# Changes at the interface of a minibinder for an Ilyobacter lipocalin

The target is a lipocalin family protein from Ilyobacter, possibly a single domain of it.

Target sequence: MKSFLKIFIIFLTFFIYSQSYSWRRQEKKYGISEFQSEKYLGKWYEIVRKDHGFEKGLSNVTAQYEQLGKNKVKVVNRGYDIKNEKIKTVVGKAKIKYKNVDNILKVSFFWPFYADYIIMDYDREEYKYALVRGRSDKYLWILSRTPVLDSEILEKLLEKAEKDGIKLDDLIYVKHDKSQ

Starting binder, a helical design of 72 residues: DLEERFANFSKEEIEMFVNYLDMFGPKSPEAERAVEYFKEVYKKYKNDLEALRKYLKIFIKYLKDNDLLYDD

Co-folded model of the target and the binder:
Amino acid sequence: MKSFLKIFIIFLTFFIYSQSYSWRRQEKKYGISEFQSEKYLGKWYEIVRKDHGFEKGLSNVTAQYEQLGKNKVKVVNRGYDIKNEKIKTVVGKAKIKYKNVDNILKVSFFWPFYADYIIMDYDREEYKYALVRGRSDKYLWILSRTPVLDSEILEKLLEKAEKDGIKLDDLIYVKHDKSQ
Amino acid sequence: DLEERFANFSKEEIEMFVNYLDMFGPKSPEAERAVEYFKEVYKKYKNDLEALRKYLKIFIKYLKDNDLLYDD
């Protein structure tokens, strides 16, 4: 029994290590060399999200990205808490995670804890929309410069997320009915 | 000093932090296990702010002392 348990612990350790290596390799494949992070700054409306605890019950969700330094972006997320009838605001910081891969970022709202922020697709001409994922397939966002996104563009972005293996079974289509 | 900042969280800040931890990319399996343990502490002591602050301080200190947090 002790030998079997030791062997099991060894396999579990290798499995966890292998998953971490696989994610870093997979994450780097999202790199988009022509992405210009300075054009991504400013205000974004959240059009769609997958339902998750950090944004649960929020409508009118927006994000504001402002340059603070060479590799430091201020993140201001706002949303209307429908149940409590008040605006929620969280402030954080984002950094580019890998040199020369400006569309792969990490975001912290509780330093020194970071979440992955991967821009999978975007409007190459005018930066008017974006498709974003987190580390796991539970975290997906579609962002737009306006509170309404053209349905054909929205469908193409969702198709791209689905081709990436992200299930579309818990989408929240965010209502934007209050001025922000 | 880091653990003291977290120990001053309100109940609402702790709830927000716990929801945020679900999005956290842990540095290692040890960090991941510590996070899951703290989530269980939150469920058990959700109505006891003093206990939550105590365990949050211990949680942050453990991660810090064992080099389980990202550098700046």
């Amino acid at each position: 029994m002790k030998s079997f348990l030791k062997i099991f612990i060894i396999f579990l350790t290798f499995f966890i290590y292998s998953q971490s290596y696989s994610w870093r390799r997979q994450e780097k494949k999202y790199g988009i060399s022509e992405f210009q992070s300075e054009k991504y700054l400013g205000k974004w409306y959240e059009i769609v999200r997958k339902d998750h605890g950090f944004e649960k019950g929020l409508s009118n969700v927006t994000a504001q990205y402002e340059q603070l330094g060479k590799n430091k972006v201020k993140v201001v997320n706002r949303g209307y808490d429908i149940k409590n009838e008040k605006i929620k605001t969280v402030v954080g910081k984002a950094k580019i995670k890998y040199k020369n891969v400006d569309n792969i970022l990490k975001v912290s709202f509780f330093w020194p804890f970071y979440a992955d922020y991967i821009i999978m697709d975007y409007d190459r001409e005018e930066y008017k929309y974006a498709l974003v994922r987190g580390r796991s397939d539970k975290y997906l966002w579609i962002l737009s410069r306006t509170p309404v996104l053209d349905s054909e563009i929205l469908e193409k972005l969702l198709e791209k997320a689905e081709k990436d293996g992200i299930k579309l079974d818990d989408l929240i289509y965010v209502k934007h009915d209050k001025s922000q | 000093d880091l653990e003291e900042r977290f120990a001053n969280f309100s109940k609402e800040e702790i709830e927000m932090f716990v929801n945020y931890l679900d999005m956290f990319g842990p540095k290692s399996p040890e960090a991941e296990r510590a996070v899951e343990y703290f989530k269980e502490v939150y469920k058990k002591y959700k109505n006891d702010l003093e206990a939550l602050r105590k365990y949050l301080k211990i949680f942050i200190k453990y991660l810090k002392d064992n080099d389980l947090l990202y550098d700046d």

The site centres on an aromatic-rich target loop made of F109, F110, W111, P112, F113 and Y114. The target's F54 and Y139 add more aromatic surface, and its K95, R135 and K138 supply positive charge. Every structure and outcome here is a computational prediction, and nothing has been measured.

## Mutant 1: F9V/L69F

Both changes fall in binder loops, where F9 rests on target F110 and L69 on target P112 and F113. If F9V/L69F goes ahead, the starting design is predicted to remain by far the better binder.

The mutant cannot be placed reliably on the target. Valine may be too short to cover F110, but this pair alone cannot show which change is responsible.

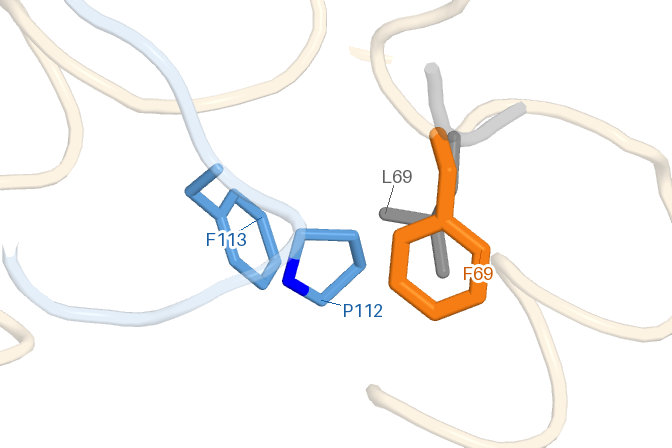
L69F laid onto the earlier pose, with the old side chain gray, the new one orange and target P112 and F113 blue. Dashes in these pictures mark polar contacts in a single prediction; the text goes by what most predictions agree on, which may be fewer bonds.

## Mutant 2: R5L/F9I/D22E/Y70F

Binder R5 hydrogen-bonds to the target W111 backbone, while D22 pairs with target K138 and bonds to Y139. Binder F9 and Y70 lie against target F110 and Y114, respectively. Under these changes, predicted affinity moves sharply downward.

No dependable binding mode emerges. Position 9 again loses its ring, a possible cause that cannot be separated from the others.

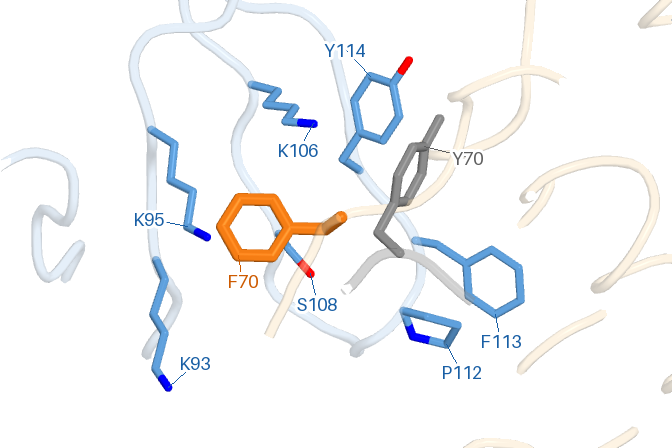
Y70F among target residues including K95, P112, F113 and Y114.

## Mutant 3: G25P

Binder G25, in the loop after helix 2, makes a main-chain hydrogen bond with target Y114. As for G25P, the mutant is expected to bind about as tightly as the starting design, which is kept.

Proline has no amide hydrogen to donate, and the bond disappears, as does the one from binder D22 to target Y139. The proline ring now leans on target R135, which may compensate.

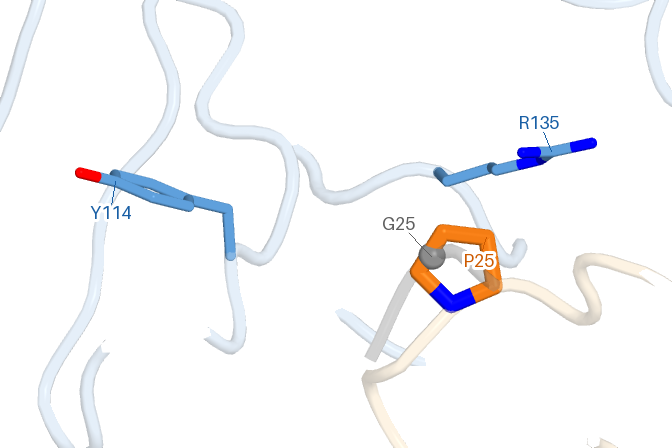
G25P beside target Y114 and R135.

## Mutant 4: F17Y

F17, in binder helix 2, sits against target F110 and F113. Modelled binding after F17Y is far worse than that of the starting design.

The complex is too uncertain to read contacts from. The only addition is a hydroxyl, so this nonpolar spot probably lacks either the room or a hydrogen-bond partner for it.

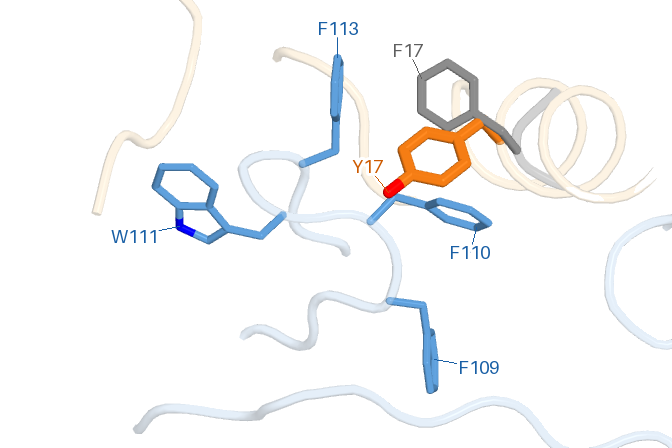
F17Y laid onto the earlier pose, near target F110 and F113.

## Mutant 5: Y20N/D22N

In binder helix 2, Y20 nestles among target F54, F109, F110, F113 and A115 and hydrogen-bonds to the target backbone. Binder D22 forms the salt bridge to target K138. If Y20N/D22N goes ahead, the starting design is expected to bind much the better of the two.

No trustworthy pose remains. Losing a well-enclosed ring, losing the charge, or both could account for this.

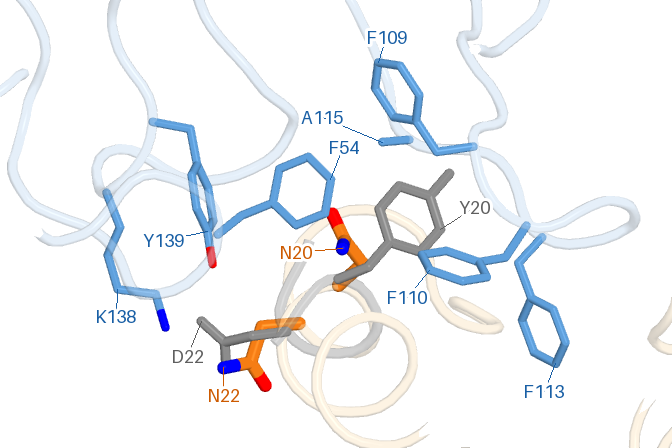
Y20N/D22N laid onto the earlier pose, with target F54, F110, F113, K138 and Y139.

## Mutant 6: L69F

L69, in the binder's final loop, contacts target P112 and F113. Under L69F alone, predicted affinity moves strongly upward, and this becomes the best design so far.

Phenylalanine keeps the same partners, and its flat face plausibly covers their rings better. Binder F6 gains target F110, and binder P26 and K27 gain hydrogen bonds to target R135 and Y114, while the binder's G25 bond and D72 salt bridge are lost. F9V now looks like the liability in mutant 1.

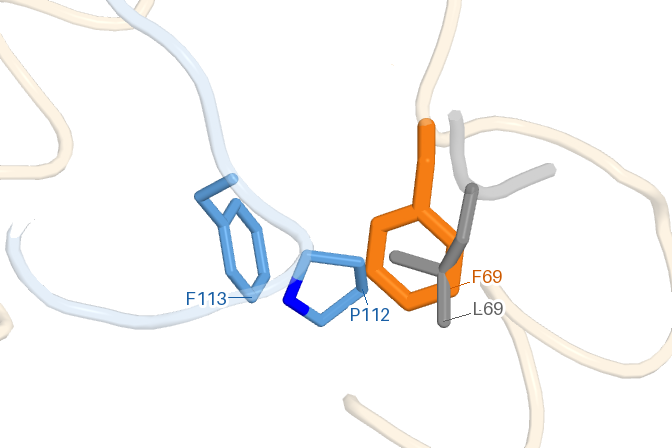
L69F against target P112 and F113.

## Mutant 7: F9W/Y20W/D22I/K27T

Binder F9 and Y20 meet the target's aromatic cluster, D22 engages target K138 and Y139, and binder K27 bonds to the target Y114 backbone. With these changes, the binder is predicted to hold the target far more loosely.

Its position cannot be resolved. The tryptophans may be too bulky, and isoleucine cannot form a salt bridge, but no single cause is isolated.

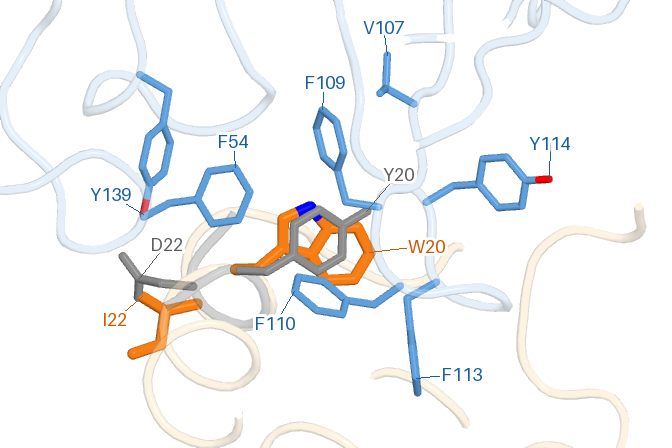
Y20W/D22I with target residues including F54, F110, F113 and Y139.

## Mutant 8: F59Y

F59, in binder helix 4, only grazes target F113. Computed binding after F59Y is far worse than that of the best design so far.

Tyrosine makes the same marginal contact, yet the binder shifts and its Y20 loses its bonds to the target backbone. The local contact does not explain the drop; the hydroxyl may disturb how the binder's own side chains fit around F113.

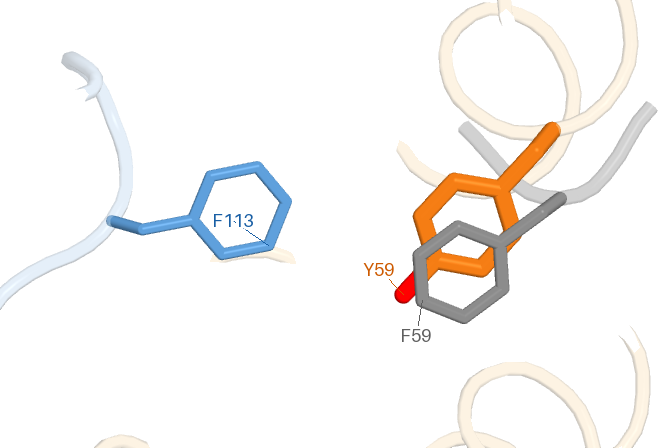
F59Y next to target F113.

## Mutant 9: K27M/D71E

Binder K27 bonds to the target Y114 backbone, though it lies near the like charge of target R135. Binder D71, also in a loop, forms salt bridges with target K97 and R135. If K27M/D71E goes ahead, the best design so far is predicted to remain the better binder.

Neither new residue holds a lasting target contact, and binder P26 loses its bond to R135. The return of the bond from binder G25 to Y114 apparently does not make up for these losses.

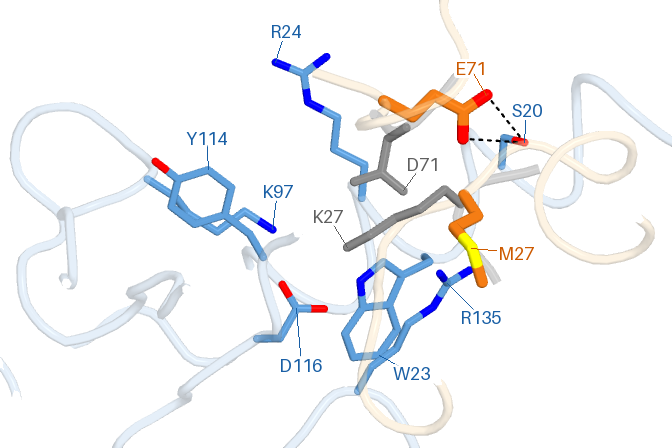
K27M/D71E with target residues including K97, Y114 and R135.

## Mutant 10: Y20F

Besides filling the aromatic cluster, binder Y20 hydrogen-bonds to the backbone of target V107, F113 and A115. Under Y20F, predicted affinity hardly moves, and the change is not adopted.

Those bonds go with the hydroxyl, but the ring keeps its neighbours and adds target S108 and Y114. The ring seems to be what matters, perhaps because a buried hydroxyl's bonds only repay the cost of removing it from water.

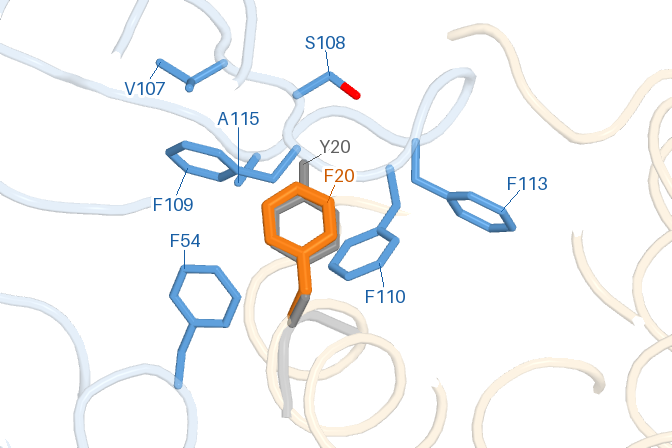
Y20F among target F54, V107, S108, F109, F110, F113 and A115.

## Mutant 11: F6L/F17W

Binder F6, in helix 1, and F17 both press on target F110 and F113. As for F6L/F17W, the mutant is expected to bind much more loosely than the best design so far.

No reliable arrangement is found. Crowding at position 17 would agree with the F17Y result, though losing the ring at position 6 may also contribute.

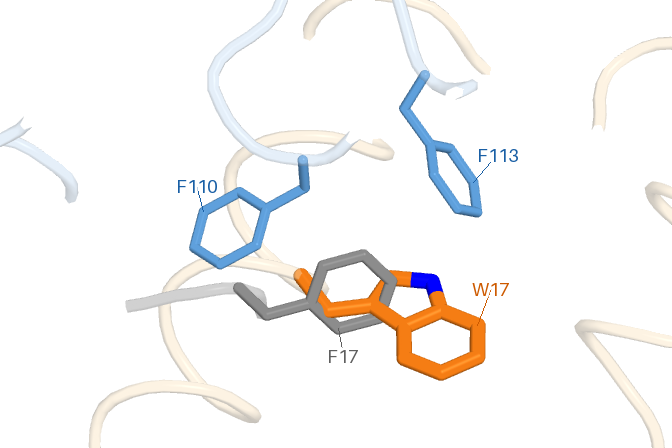
F17W laid onto the earlier pose, beside target F110 and F113.

## Mutant 12: M23L/K27W

M23, ending binder helix 2, lies on target F54, Y139 and W141, while binder K27 bonds to target Y114. Predicted binding after M23L/K27W is worse than that of the best design so far.

Leucine trades target W141 for F109 and A115, and tryptophan trades the hydrogen bond for contact with target F113. Binder N19 leaves target G53, and binder Y20 loses some of its hydrogen bonds, suggesting that either change or both seat helix 2 less well.

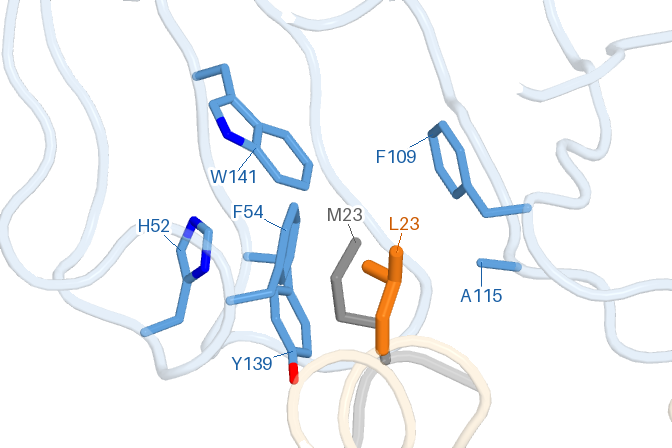
M23L with target residues including F54, F109, Y139 and W141.

## Mutant 13: R5H/L21F/F24H/I60L

Binder L21, F24 and I60 converge on target F113, while binder R5 brushes target W111. If these changes go ahead, the best design so far is expected to stay well ahead as a binder.

The mutant has no well-defined pose. Reshaping several walls of the pocket around F113, and making one more polar, plausibly spoils the fit.

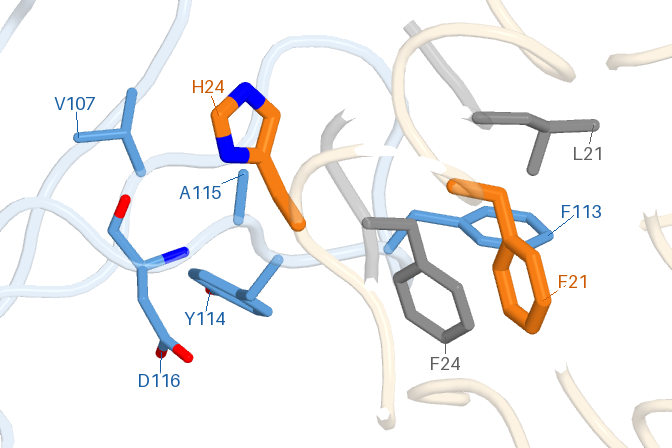
L21F/F24H laid onto the earlier pose, near target F113, Y114 and A115.

## Mutant 14: F17W/F24Y

Binder F17 touches target F110 and F113, and binder loop residue F24 also touches F113. Under F17W/F24Y, modelled affinity falls steeply.

Both rings keep their partners, and Y24 adds target Y114. However, binder K27 loses its bond to Y114, and binder D71 its salt bridge to target R135. Given the earlier results at position 17, tryptophan is the likelier cause, although its contacts reveal no defect.

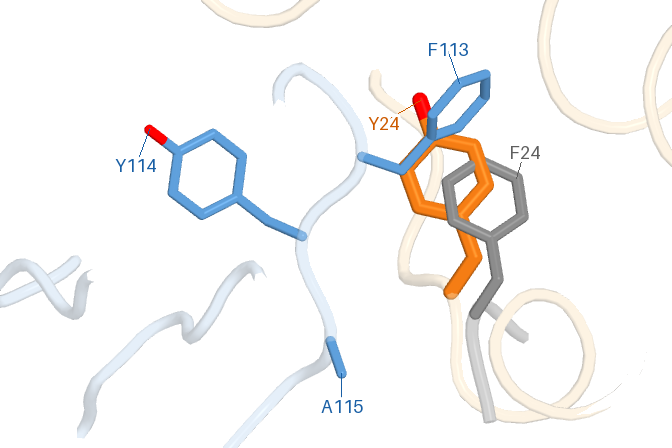
F24Y beside target F113, Y114 and A115.

## Mutant 15: L2M/E12Q/E13Y/Y20F

Binder L2 covers target W111 and P112. In binder helix 2, E12 has no stable partner, E13 skims target F110, and Y20 fills the aromatic cluster. With these changes, the binder is predicted to bind far more loosely.

No convincing complex forms. Since Y20F alone makes little difference, suspicion falls on the other changes, which alter the start of helix 1 and remove negative charge from helix 2.

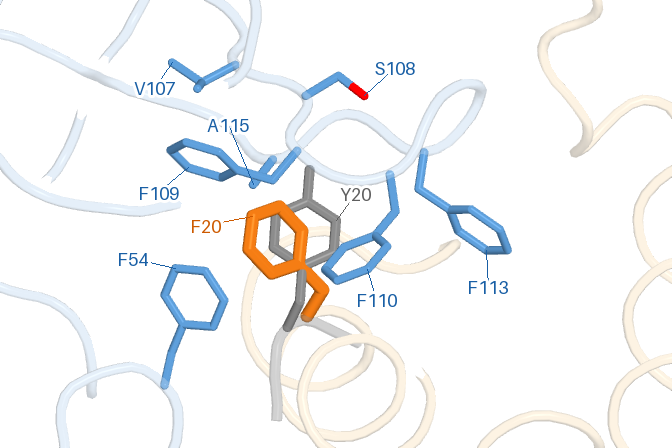
Y20F laid onto the earlier pose, with target F54, F109, F110 and F113.

## Mutant 16: F6Y/M16Q/F24Y/G25S

Binder F6 contacts target F110 and F113, and binder M16 target V90. In the binder loop, F24 meets target F113 and G25 just reaches target R135. Predicted binding after these changes is better than that of the best design so far, and all are carried forward.

The binder shifts. Its Y6 keeps target F113 and hydrogen-bonds to the backbone of F110 and W111, while its Y24 adds target Y114. Binder S25 bonds with target Y114 and D116, Q16 makes only glancing contacts, and binder P26 and K27 lose their hydrogen bonds. Hydroxyls that find partners may explain the gain, but no change can be credited alone.

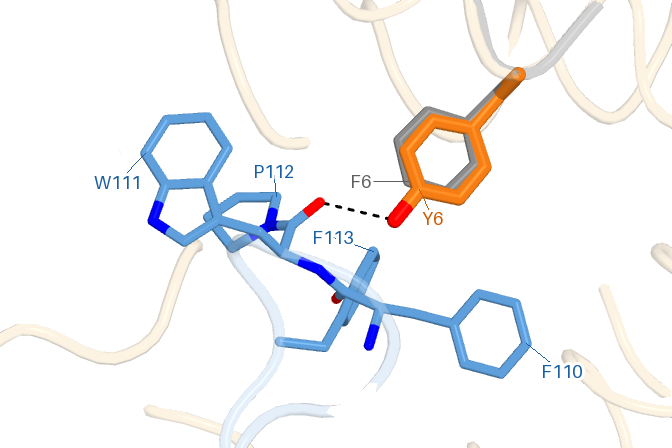
F6Y with the old binder laid onto the new pose, beside target F110, W111, P112 and F113.

## Mutant 17: Y20F/D71K

Binder Y20 still occupies the aromatic cluster and bonds to the target backbone, whereas D71 now has no persistent target contact. If Y20F/D71K goes ahead, the best design so far is predicted to be outperformed, so both changes are kept.

The pose shifts again. Binder F20 adds target S108 and Y114, Q16 settles on target F110, and the binder D22 backbone bonds to target R135, while S25 loses its bonds to the target backbone. Binder K71 scarcely reaches target K106, which does not explain the gain. Y20F alone is neutral in mutant 10, so the benefit may come from the lysine, the altered surroundings or their combination.

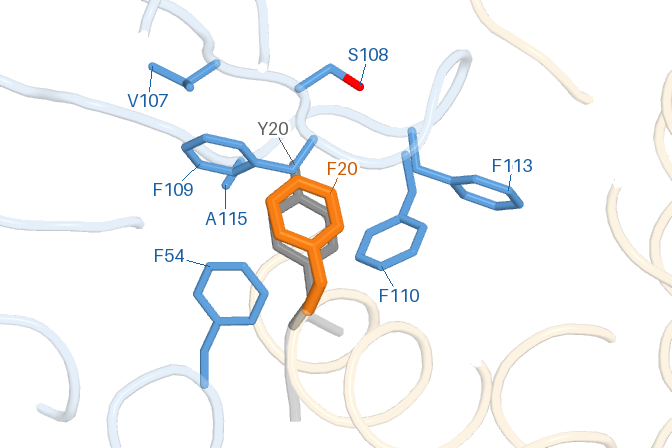
Y20F with target residues including F54, S108, F110 and F113.

## The design with F6Y/M16Q/Y20F/F24Y/G25S/L69F/D71K

Mutant 17 is the best overall. It is predicted to bind far better than the start, through a confidently modelled interface.

Final sequence: DLEERYANFSKEEIEQFVNFLDMYSPKSPEAERAVEYFKEVYKKYKNDLEALRKYLKIFIKYLKDNDLFYKD

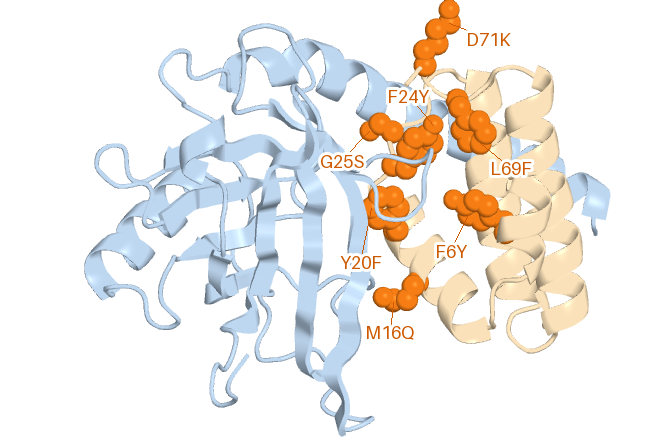
The whole final complex, with the target pale blue, the binder pale orange and side chains that differ from the start as orange spheres.

## What this target wants from a binder

The predictions favor a close-fitting nonpolar cradle around target F110 and F113. Binder F9, F17 and F20 cover F110, while F17, F20, L21, Y24, F59, I60 and L63 surround F113. Phenylalanine at binder position 69, against target P112 and F113, gives the clearest single gain. Position 20 suits a phenyl ring, with the hydroxyl dispensable.

Polar groups appear favored where they have partners, as with binder Y6 at the target loop's backbone and binder D22 at target K138 and Y139, though neither is tested alone.

The predictions argue against tyrosine at binder positions 17 and 59. With less certainty, because the changes come in groups, they also disfavor removing the ring at 9 or 20, placing tryptophan at 9, 17 or 20, and rebuilding several sides of the pocket for target F113 at once.